The surface this binder covers is a largely helical, hydrophobic patch bordered by acidic side chains and the C-terminal tail. It belongs to an ArsR family transcriptional regulator from Halobacteria, and the binder is a three-helix miniprotein of 71 residues.

Target sequence: MTSDDSQRNGPEGCELSIDDDTIASVTDRPLETQVDLFSTLGNETRYRILLLLAEADEPVCGCEIEPHLDVGQSSISQSLSRLRKAGLVSRTKDGRWRYYEPTEIGETLAALVESDVATEPLIAD

Starting binder: SENEIRASKIYNRLLRELDSMSDEEAKASIREMHALIQKMKDYSVKLMYYIMLALNIVMFKERKRAEAANQ

Co-folded model of the target and the binder:
């Protein structure tokens, strides 16, 4: 019996009361996707671009986004690159033009956020 | 809050146990999580939980596709 309850000094002498296995289960959890998605969408420009792409019925050329947002083209290009790296948006090329559309996770997230839609259409067989 | 705590518990269970859950259990959990998120008032908190729910839904769809490919 090795109860270690002698550490009641408060924060200055603080020692975790949680066992090592519990700590490892939290610290070893692969959270990169969740953190990356959250940090990516914690930016208004990137968030609005995702919602714009999800509203479009077809892939959108990067040059067509600027008129709908109050930001410059370089900011849009950087935002699209970041959205692609996070897996929310995919890019295809048609000649020299680059077209963007949501990925499955991007589409699912946009649908949940914009319409507050019941989940049944999203999880139906 | 209670809604956030419960939604987080559902998310973590789906992450860890989806492969052992029936379709009906997984769908019920997703529906419950969605209902909890709809009650949240803080937009930033709602966005965080919608991201989590979207990940769960995509995982569920991937399982369904994998099952179809094996039949």

All structures and binding effects here are computed, and it would take experiments to confirm them. Every mutation is in the binder. Each variant is built from and compared with the baseline, the best design so far, which at first is the starting binder.

Binder L55, in helix 3, rests against target T33 and I105. Is any binding benefit expected from L55V?

Prediction: None. It is a liability, and the baseline stays. The variant has no reliable bound arrangement. Valine is shorter and less suited to a helix than leucine, so it may fail to span the gap to these residues.

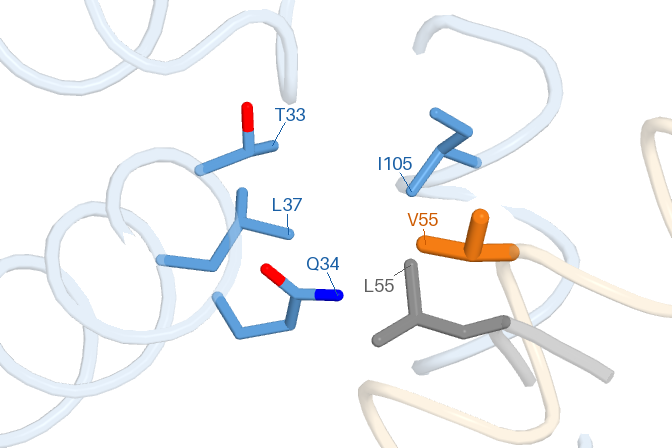
L55V near target T33, Q34, L37 and I105, with the old side chain gray, the new one orange and target residues blue. Only one of the repeated predictions is pictured each time, with dashes for its possible hydrogen bonds; the discussion ignores those that don't recur across predictions.

Binder I30 touches target T119 and I123, and binder R31 forms a salt bridge with target E120. Binder Y50 covers target L112 and V113 and hydrogen-bonds to D116. How does I30L+R31M+Y50V alter the way the binder recognises the target?

Prediction: Recognition is essentially unchanged, so the baseline is retained. L30 keeps target I123 and V50 keeps target L112, while M31 only grazes the target. The lost salt bridge and hydrogen bond appear dispensable, at least in this combination.

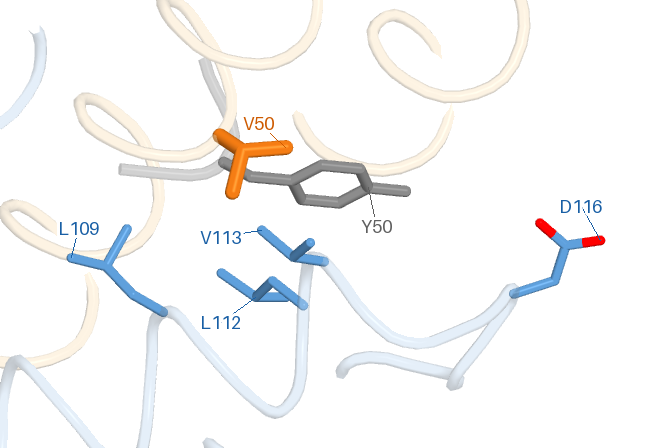
Y50V beside target L109, L112, V113 and D116.

Binder V58, in helix 3, lies against target E104 and I105. Is the V58P variant predicted to improve on the baseline?

Prediction: No, it is a large step backward and is dropped. No dependable placement on the target emerges. Proline cannot donate a backbone hydrogen bond and probably distorts the helix that supplies most of the interface.

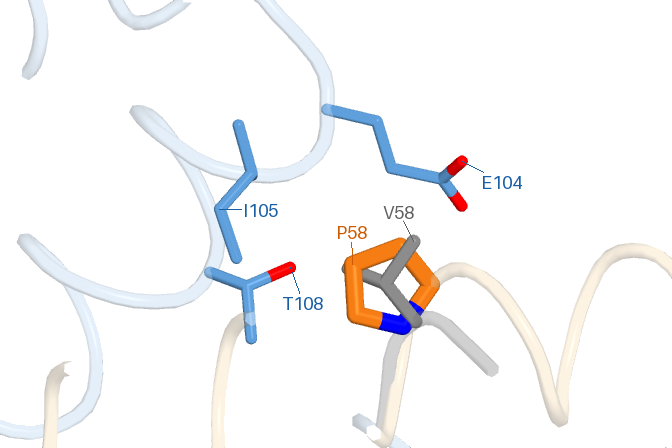
V58P laid onto the earlier design's pose, with target E104, I105 and T108.

Binder K27, in helix 2, touches target I123 and pairs with D125, while binder A54, in helix 3, nestles against target T108 and L109. In which direction does K27M+A54V shift affinity?

Prediction: Downward. Computed affinity drops sharply, and the baseline stands. The new contacts are uncertain. Valine may crowd a space sized for alanine, and methionine cannot form the salt bridge, but the two effects cannot be separated.

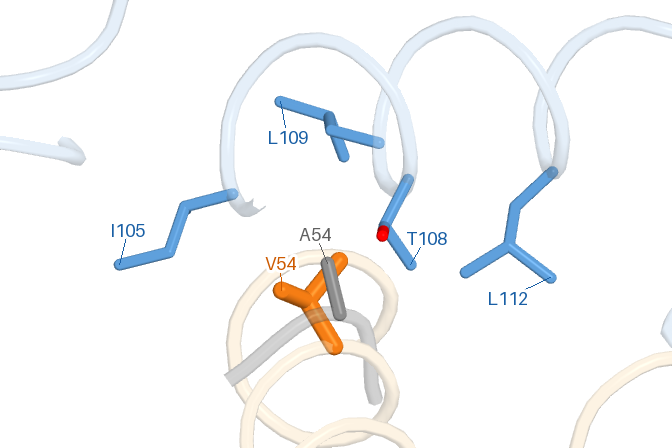
A54V among target I105, T108, L109 and L112.

Along binder helix 3, Y43 hydrogen-bonds to target Y47, Y50 meets target L112, V113 and D116, and K61 touches target L122 and bonds to its backbone. Does Y43E+Y50L+K61L help or hurt?

Prediction: It hurts badly and is not kept. The binder finds no convincing position on the target. Losing aromatic surface while making the binder more negative near an acidic target could be responsible, though no single mutation can be blamed.

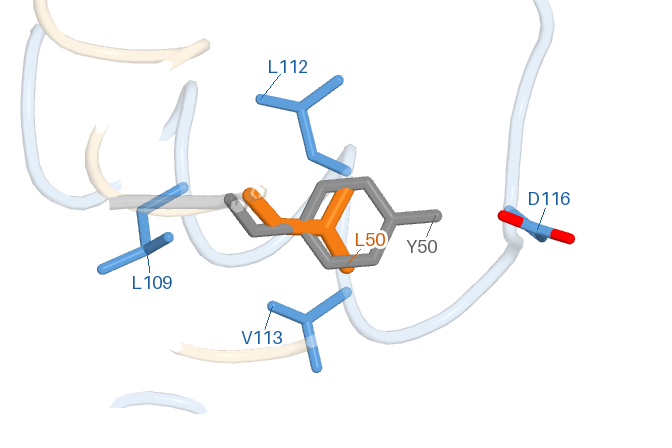
Y50L laid onto the earlier design's pose, with target L109, L112, V113 and D116.

Binder S8, in helix 1, has no lasting target contact. At opposite ends of helix 3, binder Y43 bonds to target Y47 and binder K64 pairs with target D125. Does the S8T+Y43F+K64R variant hold on to the target more tightly?

Prediction: Seemingly yes. Its modelled grip tightens, and it becomes the baseline. T8 remains out of contact, F43 packs against target Y47, and R64 keeps the salt bridge while adding hydrogen bonds to the backbone of target I123 and A124. Aromatic packing and arginine's broader hydrogen-bonding group may both contribute.

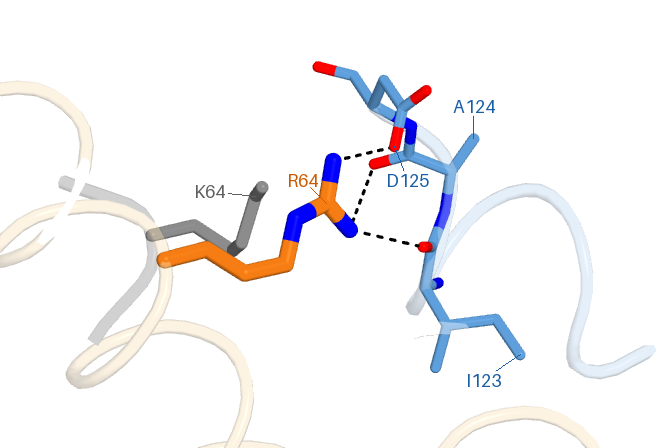
K64R with target I123, A124 and D125.

Binder I57 sits among target T108, L112, L122 and I123. A helical turn away, binder K61 now only brushes target E104 and L122. Is there any binding benefit from I57T+K61R?

Prediction: None. The pair is a severe computed liability and is discarded. R61 gains a salt bridge to target E104 and a hydrogen bond to the L122 backbone, but T57 retains only target T108. The lost hydrophobic packing probably outweighs the polar gains.

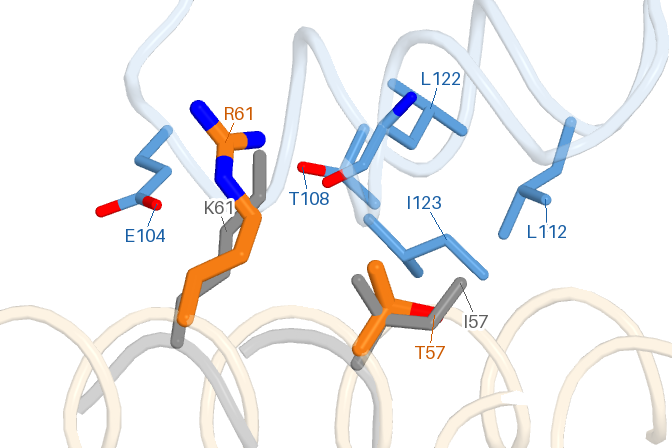
I57T+K61R with target E104, T108, L112, L122 and I123.

Binder S44, early in helix 3, makes glancing contact with target F38. How does S44D alter recognition of the target?

Prediction: Recognition worsens, so serine stays. D44 makes the same faint contact, which leaves the result unexplained. One possibility is that a negative charge is poorly accommodated beside the aromatic ring.

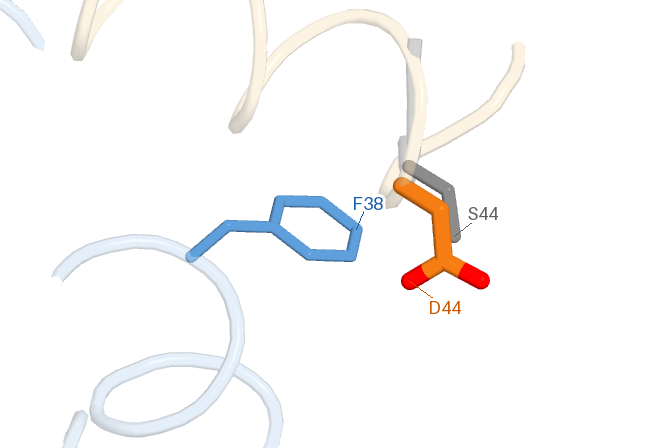
S44D next to target F38.

Binder L47 leans on target F38 and L41, and its helix 3 neighbour M48 also meets target F38. Is L47A+M48Q expected to be an improvement on the baseline?

Prediction: No, it is a major step backward, and neither mutation is kept. The complex cannot be modelled with confidence. Shrinking one side chain and making the other polar likely strips hydrophobic cover from target F38.

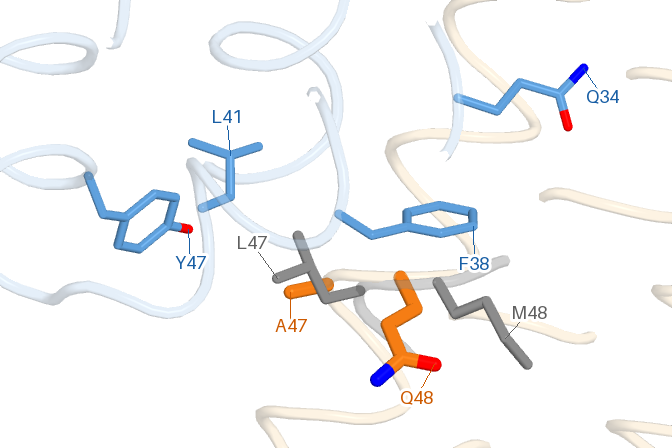
L47A+M48Q with target Q34, F38, L41 and Y47.

Binder H34, in helix 2, touches target T119, and binder R64 engages target I123, A124 and D125. Which way does H34Q+R64K move affinity?

Prediction: Neither way. Expected affinity is about the same, and the baseline holds. K64 lets go of the tail, and binder K27 loses its bridge to target D125. However, Q34 touches target L112 and hydrogen-bonds to S115, while binder K46 and Y50 gain polar contacts with target D116. Gains and losses plausibly cancel.

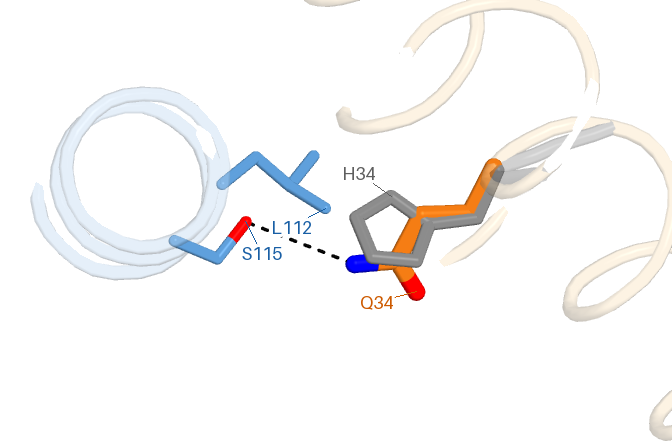
H34Q with target L112 and S115, the old binder laid onto the new pose.

Binder F43 lies against target Y47, while binder R64 holds the end of the target's tail. Does F43Y+R64K help or hurt?

Prediction: It hurts, so F43 and R64 remain. Y43 makes no persistent contact, and K64 scarcely reaches target D125. This variant is the starting binder with only S8T, which suggests that the earlier gain depends on F43, R64 or both.

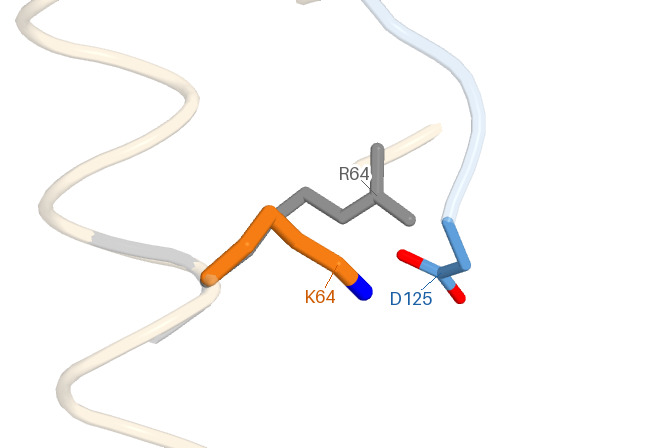
R64K with target D125, the old binder laid onto the new pose.

Binder L47 fits against target F38 and L41. Does the L47F variant grip the target more tightly?

Prediction: Seemingly not. Its modelled grip loosens greatly, and leucine stays. F47 reaches target L41, Y47 and V113 but gives up F38. The rigid ring may fit this space poorly, so shape seems to matter as well as hydrophobicity.

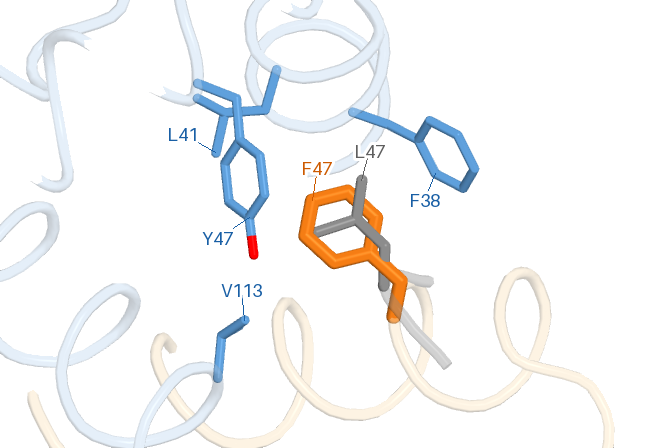
L47F among target F38, L41, Y47 and V113.

Binder L53, midway along helix 3, contacts target L112. Does L53D bring any binding benefit?

Prediction: None. It is a predicted liability and is set aside. D53 still adjoins target L112, where sheltering a charge from water is probably costly. Elsewhere, binder N12 and L15 gain contacts with target S25 and R29, respectively, while target D125 loses both its bridge to binder K27 and its repulsive approach to binder D23.

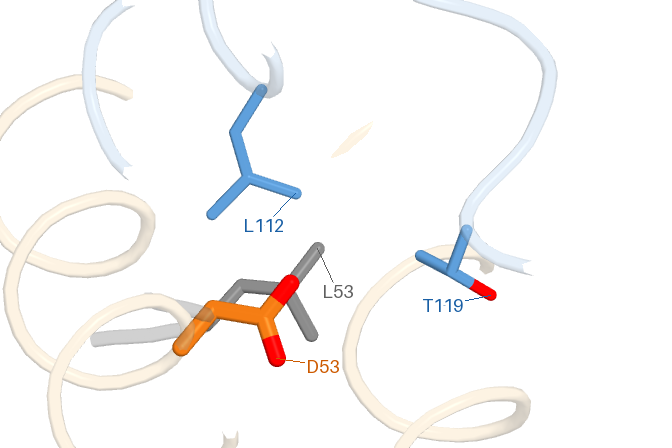
L53D near target L112 and T119.

Binder K61 lies just within reach of target E104 and L122. How does K61R alone alter the way the binder recognises the target?

Prediction: Recognition improves, and this variant becomes the baseline. R61 forms a salt bridge with target E104 and a hydrogen bond with T108, probably helped by arginine's reach. Binder Y11 also gains packing against target Q34, while binder D23 and K27 disengage from target D125. The result points to I57T as the damaging half of I57T+K61R.

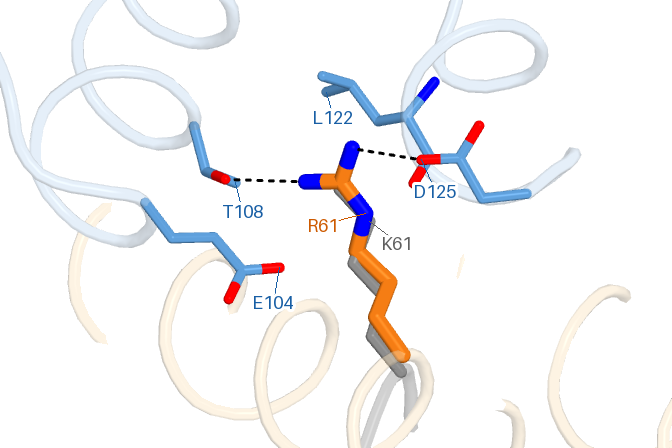
K61R with target E104, T108, L122 and D125.

Binder R61 now links target E104 and T108. Is the R61Y variant predicted to improve on this baseline?

Prediction: No, it is a long step backward, and arginine is retained. The binder's placement becomes uncertain. Tyrosine cannot supply the positive charge that pairs with target E104, and its ring may be awkward beside the tail.

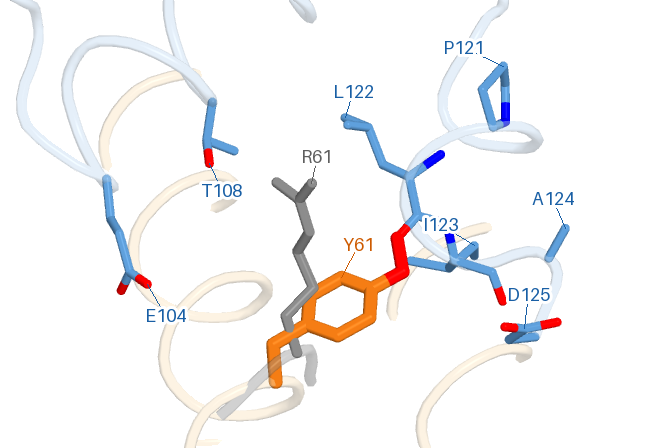
R61Y with target E104, T108 and P121 through D125.

Binder M52 rests on target Q34, whereas binder E62, farther along helix 3, has no consistent target partner. In which direction does M52Q+E62K shift affinity?

Prediction: Upward. Computed affinity rises, and both mutations enter the baseline. Q52 preserves the packing and adds a hydrogen bond to target Q34, a natural match between amides. K62 makes no regular contact, though its charge may suit the acidic target at a distance. Neither mutation is tested alone.

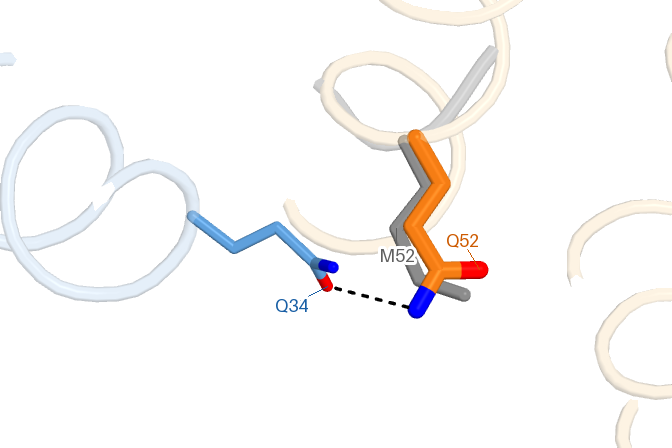
M52Q beside target Q34.

Binder V58 still sits against target E104 and I105. Does V58Q help or hurt?

Prediction: It hurts, and valine stays. Q58 keeps only target I105, while binder A54 loses target T108 and binder L55 loses target I105. The longer, polar side chain may nudge this stretch of helix out of its seat.

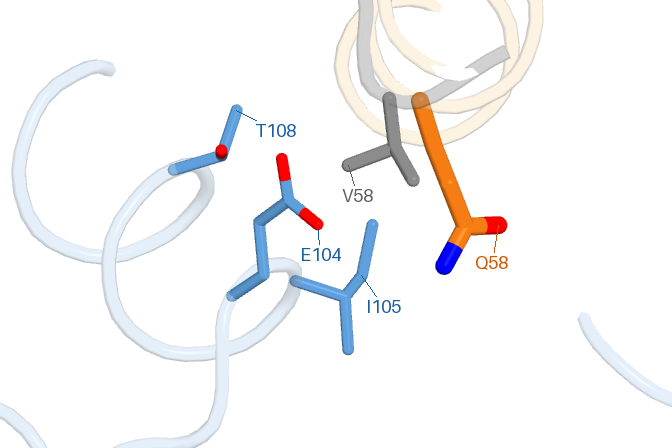
V58Q with target E104, I105 and T108.

Binder L53 meets target L112 from the middle of helix 3. Does the L53P variant hold the target more firmly?

Prediction: Seemingly not. Its predicted hold is far weaker, and the baseline is unchanged. No trustworthy bound structure results. Proline probably disrupts the helix as well as removing leucine's hydrophobic contact.

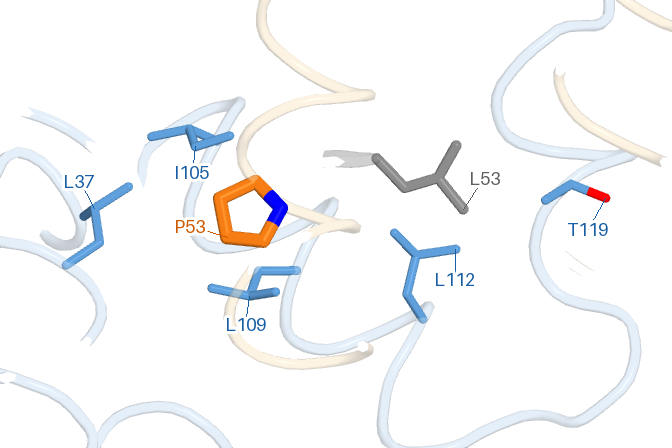
L53P laid onto the earlier design's pose, with target L37, I105, L109, L112 and T119.

The best design overall carries S8T+Y43F+M52Q+K61R+E62K+K64R. It is predicted to be far better than the starting binder, and its interface is modelled with confidence.

Final binder: SENEIRATKIYNRLLRELDSMSDEEAKASIREMHALIQKMKDFSVKLMYYIQLALNIVMFRKRRRAEAANQ

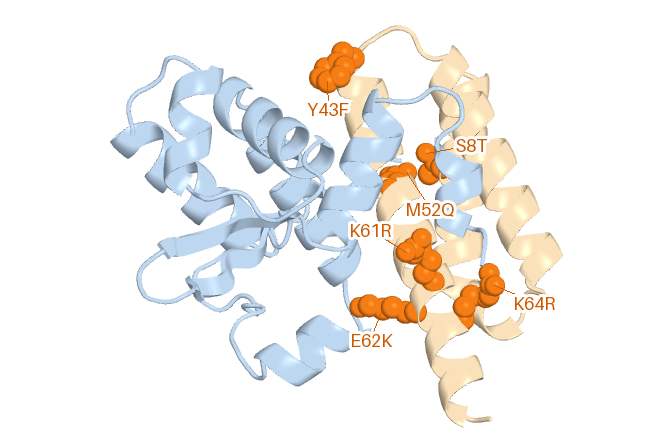
The whole final complex, with the target pale blue, the binder pale orange and side chains that differ from the start as orange spheres.

For this target, the predictions favor an unbroken helix 3 with a closely fitted hydrophobic face. Binder L47 and M48 cover target F38, binder L53 and I57 meet target L112, and binder L55 and V58 flank target I105. Single mutations support leucine at binder positions 47, 53 and 55 and valine at 58, while comparison between variants supports isoleucine at 57. The case for binder M48 and a small A54 rests on combined mutations, and the centrally placed I51 is untested.

Around that face, the predictions favor complementary partners, most clearly arginine at binder position 61 for target E104. Also favored, though only as parts of combinations, are binder R64 for the target's tail, Q52 for target Q34 and F43 for target Y47. Binder positions 30, 31, 34 and 50 appear more tolerant in the combinations that leave the outcome level.

The predictions argue against proline within helix 3, aspartate beside target F38 or L112, aromatic rings at binder positions 47 and 61, and shorter or more polar replacements in the hydrophobic centre of the interface.